# Reading an antibody interface with a putative phage protein

The starting design is an antibody Fv that meets its target, a putative phage protein from Lauvirus lau218, mainly through CDR-H3 of the heavy chain (HC) and CDR-L2 of the light chain (LC). Every structure and binding effect described here is computed, and none is measured.

Target: MKTQKTTIQKGILKIIKQVKNSTNGNPRFIIQIGDNKPMITKADVMGYEINNKSGRNVEVETRVLYGKVMATDWA

Starting design: VH: QVQLQQPGTELVKPGASVKLSCKASGYTSTNAYMHWVKQRPGQGLEWIGHIYIGNGNTNYNEKFKRMATLTVDKSSSTAYMQLSSLTSEDSAVYYCARAEDIDLGDMDYWGQGTSVTVSS VL: EIQMTQTTSSLSASLGDRVTISCRASQDTGTPVNWYQQKPDGTVKLLIYYNILLMSGVPSRFSGSGSGTDYSLTISNLEQEDIATYFCQQSYNGRATFGGGTKLEIK

In silico complex, binder last:
């Protein structure tokens, strides 16, 4: 984590699209939090819970991984 | 920081071979593909093929299959492309580029390219 | 097999303009499109992946859109640093295909 920065996005969760699962089979989604730019979920924790939170006000931790902004956990 | 290091230039005689290198740093995952891409002066990008770092499996554009050979040395984090039986048509910049996802094929990091000049 | 067509090879625009670069796939495979910027010095960077997702550090004036066979890259409020050639790309059956590129020039 020494070179990675976690930020928080807050707002209404919109699921734009479910995409191909990770190599471990975990579901992945393209999402948008409020008016922020769309991002993809990191495969594990979030992928299993995201449908239950669609349309709700959420707080999402984000990180930059290999130059890509990813949703990594619920805050 | 992910970086792909390529030598800047190679001068090669017609009919000879050249082995281009692409040294990766800033990541250690073997779950990645190294792509190679050709660009002639003033022209677009042309995909040559890729190699999966984890097991060395290759996939080639048929146009290049007879002249290009992709290999990887995991211990040095270096991918190689050998080009054989070179002609003036092979004078170009050759890029390496990394991708994790074979289906998406998004090449998220690129080398600076090696300029190969085939001159008699 | 997939062909990617960028019918506009060169585009000239003024600073501050909104420009749209088009890319068409020869068939709808359901495969997403990626966009790359090549600066005049030869440096290539991924700008957009999966049709719409911006790489970190890419200015928000860049956006991607499209589905099926028709895809676009839009640059709003054009800046001098946006002088580059833009390529679309799609992968299908492990094989990558690039569009022919669109060179963007500032008047």

Numbering runs sequentially along each chain, and residues without an HC or LC prefix belong to the target.

HC V2, HC Y27, HC R98 and HC Y109 gather around Y66. HC D103 forms a salt bridge with K20, while HC D106 and HC D108 pair with K68. LC Y49 also rests against K68, LC Y50 and LC L53 cover a hydrophobic patch around I30, and LC S56 makes a backbone hydrogen bond with G67.

## Where CDR-H3 and CDR-L2 meet the target

Would one expect HC D108->F in CDR-H3, with LC I52->F in CDR-L2, to bind less well than the starting design? No, better binding is predicted. HC F108 trades the K68 salt bridge for packing against Y66 and G67. LC I52 only grazes I16, I30 and P38, whereas LC F52 settles onto I30 and P38. Broad rings plausibly suit both surfaces, though their shares cannot be separated here. This mutant becomes the current lead.

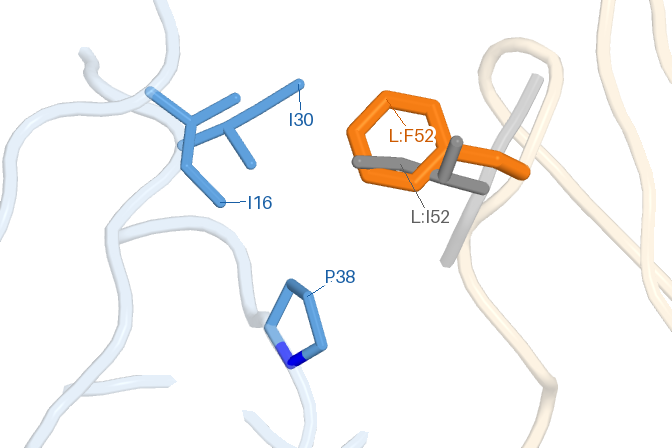
LC I52->F beside I16, I30 and P38, with the old side chain gray, the new one orange and target residues blue. These views use one predicted model apiece and draw its polar contacts as dashes; only those that persist from model to model count as bonds in the text.

## CDR-H3 near T23

Is HC I102->E in CDR-H3, with LC N51->D in CDR-L2, a gain, a loss or neutral? A predicted loss. HC I102 brushes T23, but the glutamate finds no stable partner, and LC D51 only skims K17. The current lead's hydrogen bonds from HC D103 to T23 disappear, as does HC L104's packing on K68.

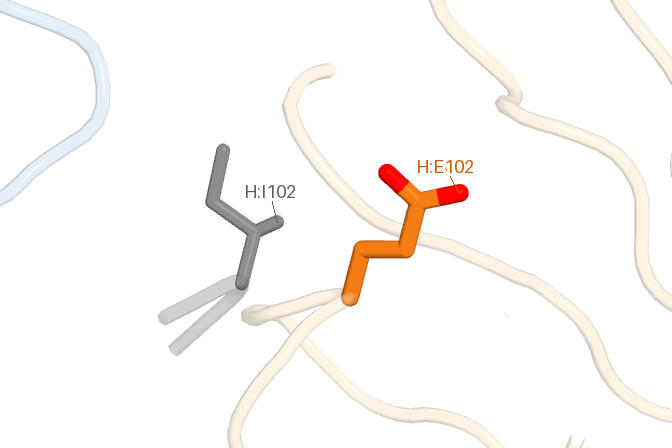
HC I102->E, with the old binder laid onto the new pose and no target residue near enough to draw.

How would binding shift with HC T28->G in CDR-H1 alongside HC I102->E? It would likely weaken. Neither position holds the target in this mutant. HC D103 leaves T23 for a salt bridge with K20, and HC L104 comes off K68, apparently a poor exchange.

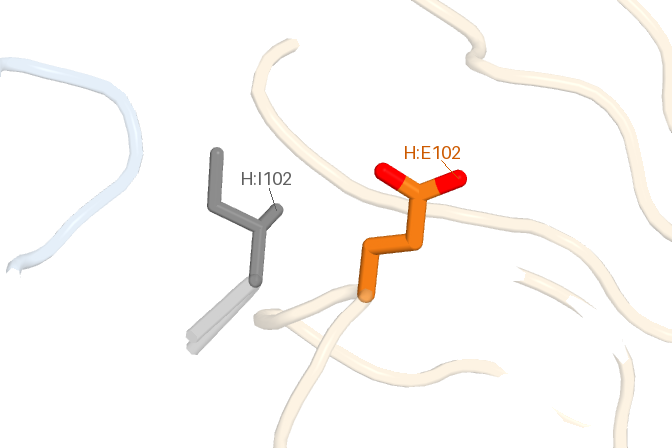
HC I102->E after laying the old binder onto the new pose, with no target residue within drawing range.

Should we anticipate weaker binding from HC G54->R in CDR-H2, with HC I102->E and HC G105->S in CDR-H3? Yes, weaker binding is anticipated. HC E102 lightly touches S22, T23 and R28 without forming a salt bridge. The other two positions make no lasting contact before or after, so the contacts leave the decline unexplained.

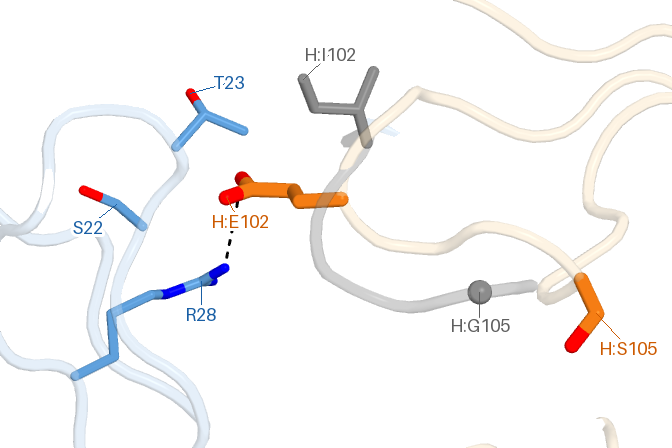
HC I102->E and HC G105->S, shown with S22, T23 and R28.

Does HC I102->E, with LC S91->W and LC G94->N in CDR-L3, count as gain, loss or neutral? The model gives a loss. The CDR-L3 positions stay clear of the target, and HC E102 merely grazes S22 and T23. HC D103 again releases T23 and HC L104 releases K68, with nothing firm in return.

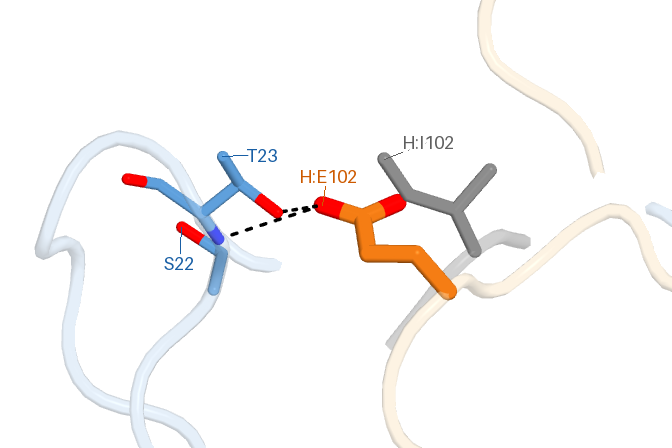
HC I102->E next to S22 and T23.

## Around Y66 and K68

What happens to binding with the reversion HC F108->D plus LC N51->T? It would probably weaken. The pose shifts, and the K68 salt bridge returns in place of ring packing on Y66 and G67. HC V2 and HC R98 move onto Y66, while the HC D103 bonds to T23 and HC L104's contact with K68 are lost. LC position 51 stays disengaged, which suggests, without isolating it, that HC position 108 prefers the ring.

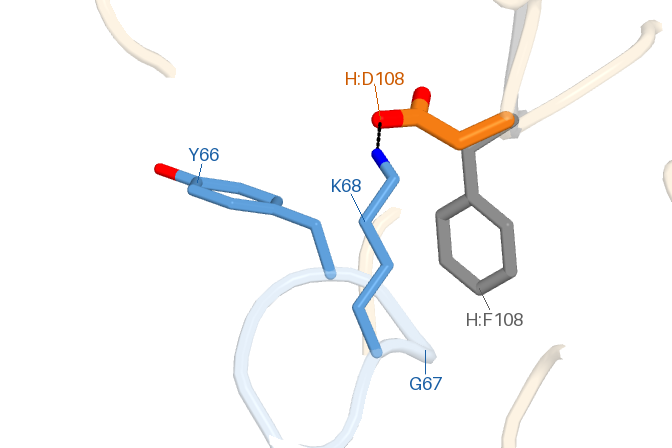
HC F108->D with Y66, G67 and K68.

Would HC D106->Q, alone in CDR-H3, be expected to bind less well than the current lead? Yes, it is predicted to. Aspartate forms a salt bridge with K68, which neutral glutamine hardly reaches. HC D103 switches from T23 to K68 and HC L104 loses its hold there. The negative charge at HC position 106 seems hard to replace.

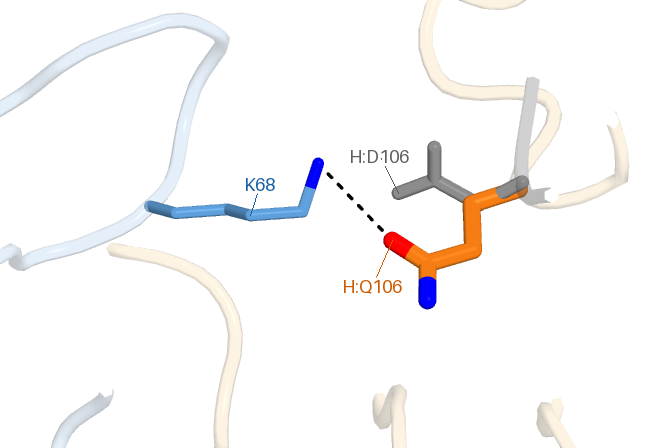
HC D106->Q beside K68.

Gain, loss or neutral for HC N57->K in CDR-H2, HC I102->Y and the reversion LC F52->I? A computed loss. Neither new HC side chain engages the target, and the HC D103 and HC L104 contacts with T23 and K68 fall away. Isoleucine only brushes the I30 and P38 surface that phenylalanine covers, a plausible contributor.

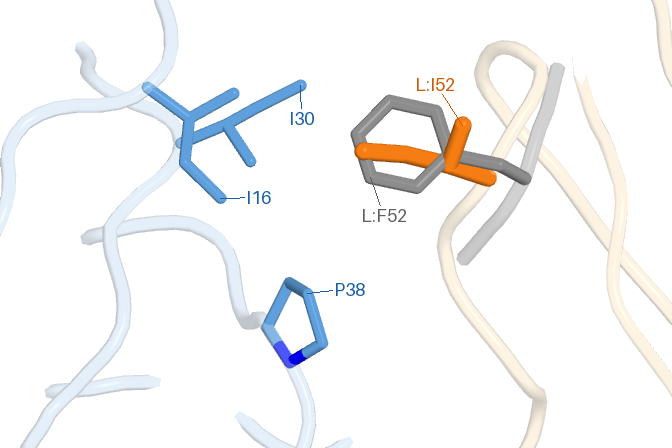
LC F52->I with I16, I30 and P38.

How would binding respond to HC E100->I and HC F108->H, both in CDR-H3? It would probably not shift. Both positions still pack on Y66, and HC Y109 joins them, although histidine gives up G67. HC D103 swaps T23 for K20 and HC L104 leaves K68, so losing those contacts is not always costly. Y66 appears to accept varied side chains. The current lead stays.

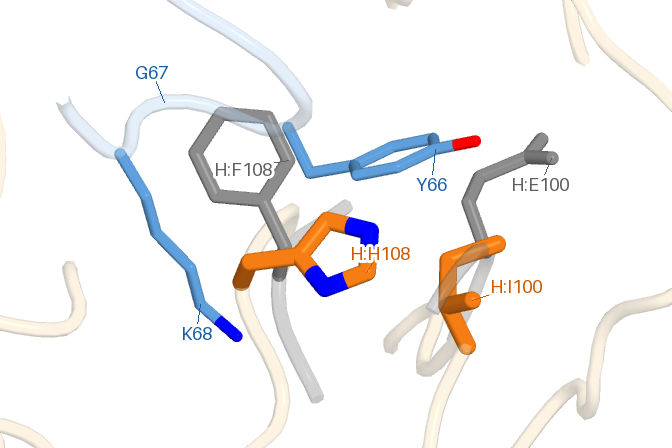
HC F108->H and HC E100->I near Y66, G67 and K68.

## CDR-L2 and the adjoining framework

Is weaker binding to be expected from LC F52->L with LC S56->E, both in CDR-L2? Yes, the prediction is weaker. Leucine keeps P38 but loses I30. LC E56 preserves the packing on V64 and the backbone bond to G67, so the smaller side chain at LC position 52 is the likelier cause.

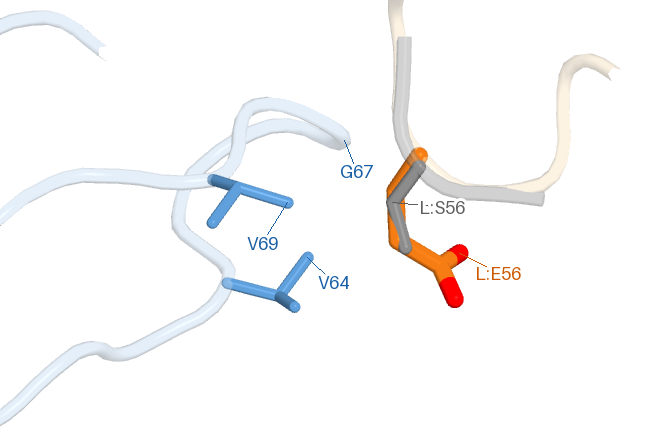
LC S56->E among V64, G67 and V69.

Where does framework substitution LC Y49->R with LC F52->T fall: gain, loss or neutral? It is a large predicted loss. The mutant has no reliable modelled placement, so new contacts cannot be read. It removes the rings that lie on I40 and K68 and on I30 and P38, and arginine might also be repelled by K68.

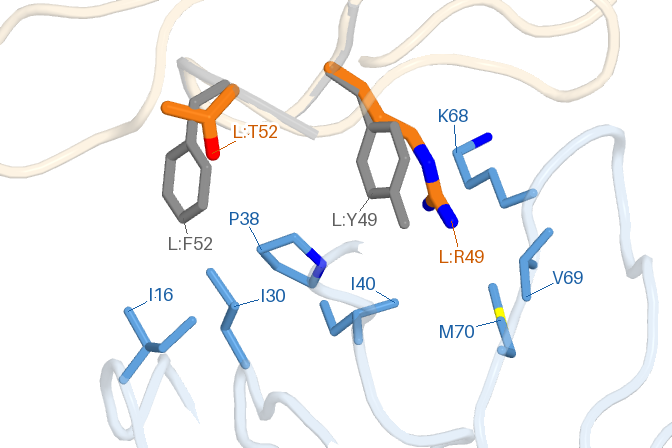
LC Y49->R and LC F52->T laid onto the earlier design's pose, with I16, I30, P38, I40, K68, V69 and M70.

## The heavy-chain loops

Which way would binding move with HC N57->K, HC I102->E and, also in CDR-H3, HC L104->E? It would probably strengthen. HC E102 now packs on S22 and T23 and forms salt bridges with R28 and K42. HC E104 gives up leucine's contact with K68, but HC D106 packs there and HC D103 moves from T23 to pair with it, while HC D101 takes up T23. HC K57 has no steady contact.

The earlier HC I102->E mutants are all predicted losses, so the benefit seems to need this combination, perhaps because it reseats an acidic loop among basic residues. All three substitutions enter the current lead.

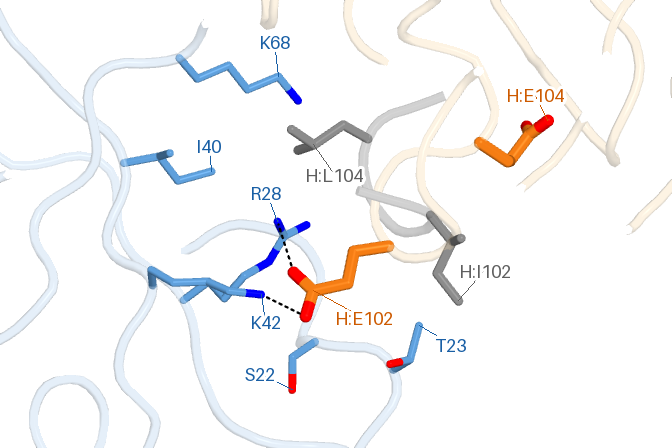
HC I102->E and HC L104->E with S22, T23, R28, I40, K42 and K68.

Would one anticipate poorer binding from HC A32->G in CDR-H1? No, one would anticipate better binding. Neither residue holds the target, and the only contact change is HC F108 leaving G67, which does not explain the gain. Removing a methyl group might let nearby loops settle differently. This substitution is carried forward too.

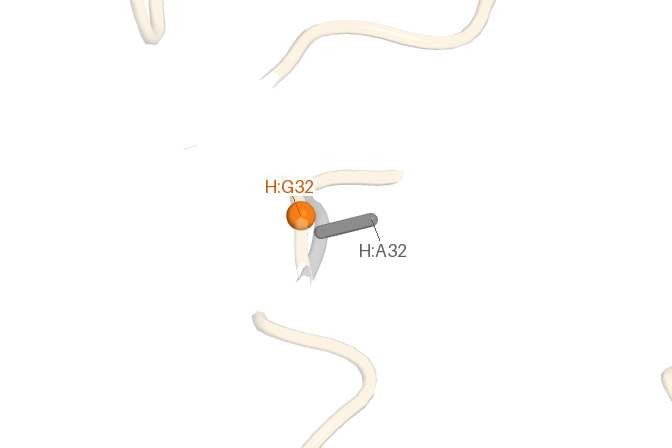
HC A32->G, with no target residue close enough to draw.

## CDR-H1 and the patch around I30

Do HC Y27->H in CDR-H1, HC D101->L in CDR-H3 and LC F52->N add up to gain, loss or neutral? A predicted loss. HC position 27 drops a faint contact with K2, and HC L101 packs on T23 as aspartate does. Small, polar LC N52 abandons I30 and P38. HC E102 hydrogen-bonds to T23 but loses its packing there and its R28 salt bridge. Either site could be responsible.

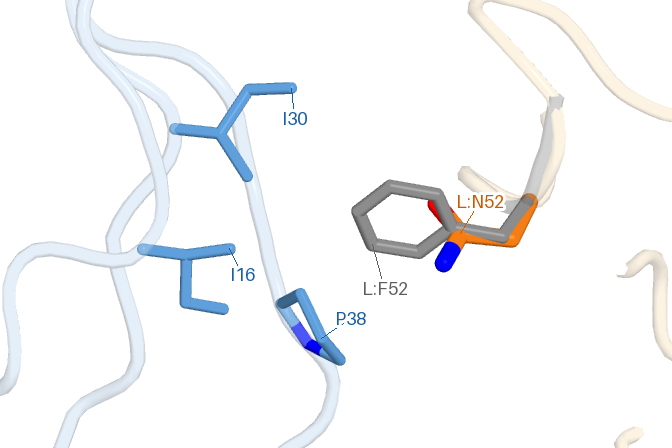
LC F52->N with I16, I30 and P38.

How would binding change with LC Y50->L and LC M55->T in CDR-L2? It would likely weaken sharply. Tyrosine spans K17, V19 and I30, while leucine reaches only I30. Methionine lies along G67 and K68, while threonine keeps only G67. LC Y49 also loses I40. The shorter side chains seem to leave too much surface uncovered, even with HC F108 back on G67.

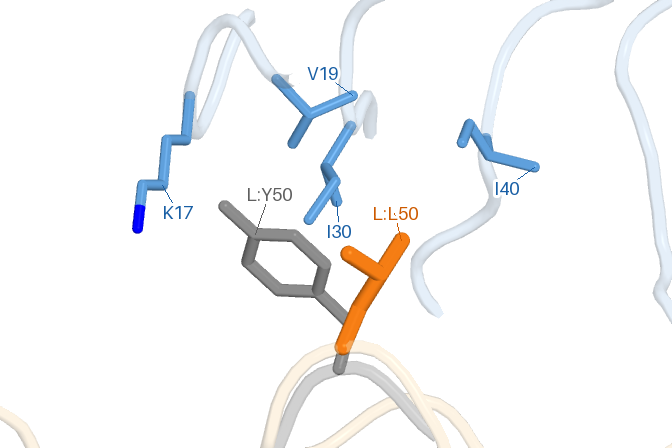
LC Y50->L with K17, V19, I30 and I40.

Should LC F52->P, LC L53->P and LC S56->R, all in CDR-L2, be expected to bind less well? Yes, weaker binding is expected. LC P52 keeps P38 but loses I30. Other contacts grow: LC P53 adds M39, LC R56 adds V69, and LC N51 gains a backbone hydrogen bond to K17 as LC Y50 trades K17 for I40. These apparently fail to offset the missing aromatic ring, or possible strain from adjacent prolines.

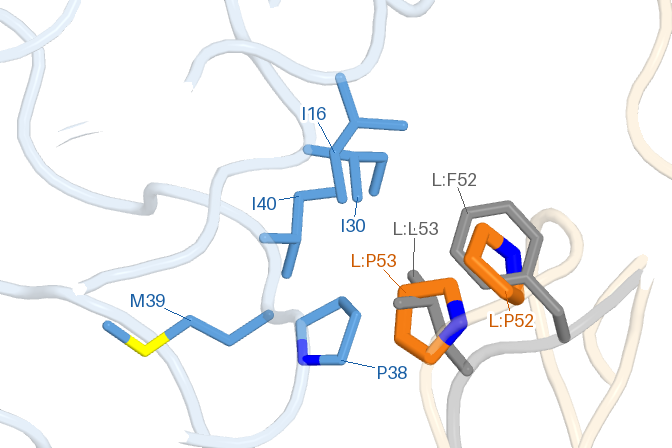
LC L53->P and LC F52->P with I16, I30, P38, M39 and I40.

Is HC Y27->S on its own a gain, a loss or neutral? Neutral, by prediction. Tyrosine only brushes K2 and serine makes no stable contact, so this ring seems dispensable in the present pose. The current lead is unchanged.

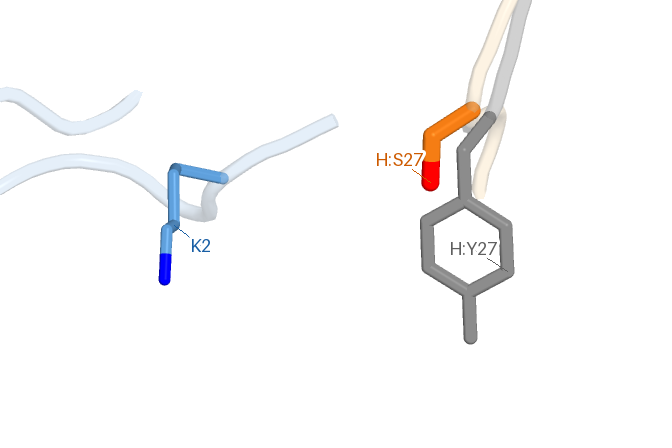
HC Y27->S near K2.

What would LC F52->H alone do to binding? It would likely weaken it. Histidine retains P38 but loses I30, with no other contact changing. This isolates the position and suggests that a smaller, more polar ring cannot substitute for phenylalanine on this hydrophobic surface.

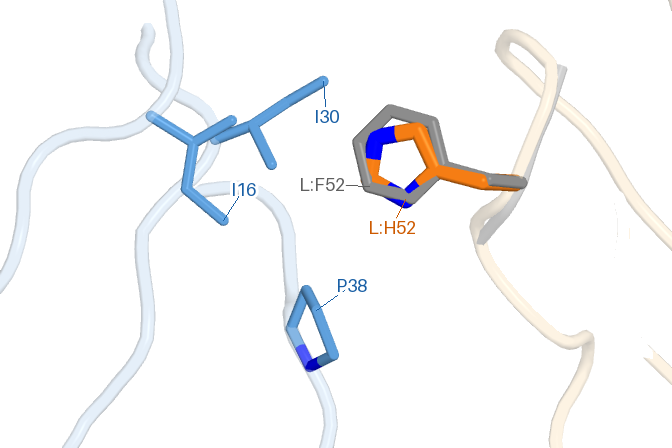
LC F52->H with I16, I30 and P38.

## What this target wants

The best design carries HC A32->G, HC N57->K, HC I102->E, HC L104->E, HC D108->F and LC I52->F. It is predicted to bind far better than the start, with a confidently modelled interface.

Final design: VH: QVQLQQPGTELVKPGASVKLSCKASGYTSTNGYMHWVKQRPGQGLEWIGHIYIGNGKTNYNEKFKRMATLTVDKSSSTAYMQLSSLTSEDSAVYYCARAEDEDEGDMFYWGQGTSVTVSS VL: EIQMTQTTSSLSASLGDRVTISCRASQDTGTPVNWYQQKPDGTVKLLIYYNFLLMSGVPSRFSGSGSGTDYSLTISNLEQEDIATYFCQQSYNGRATFGGGTKLEIK

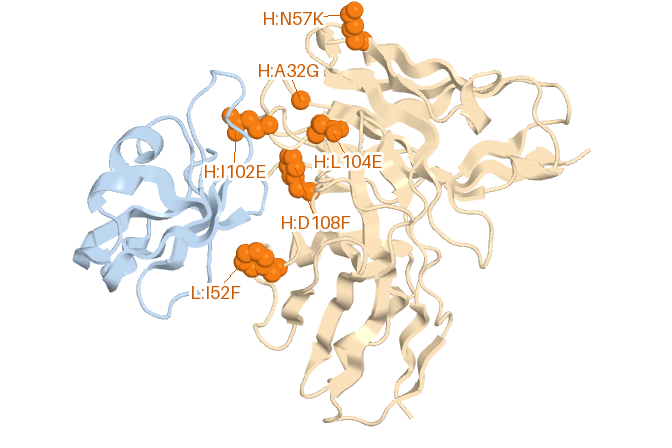
The whole final complex, with the target pale blue, the binder pale orange and side chains that differ from the start as orange spheres.

The predictions favor large, mostly hydrophobic side chains in and beside CDR-L2: LC Y49 on I40 and K68, LC Y50 across K17, V19 and I30, LC F52 and LC L53 on I30 and P38, and LC M55 along G67 and K68. LC position 56 keeps its backbone bond to G67 with every side chain tried.

In CDR-H3 they favor a ring at HC position 108 against Y66, and acidic residues facing R28 and K68. HC D106 pairs with K68, HC E102 with R28, and HC D103 with both. HC E102 appears in an improved design only together with HC E104 and HC K57. Glycine is favored at HC position 32 for reasons the contacts do not reveal, while HC position 27 tolerates serine.

The predictions advise against neutralizing HC D106, replacing LC F52 with something smaller or more polar, and trimming the large side chains around it. They also caution against counting on an added charge unless the loop places it beside a partner.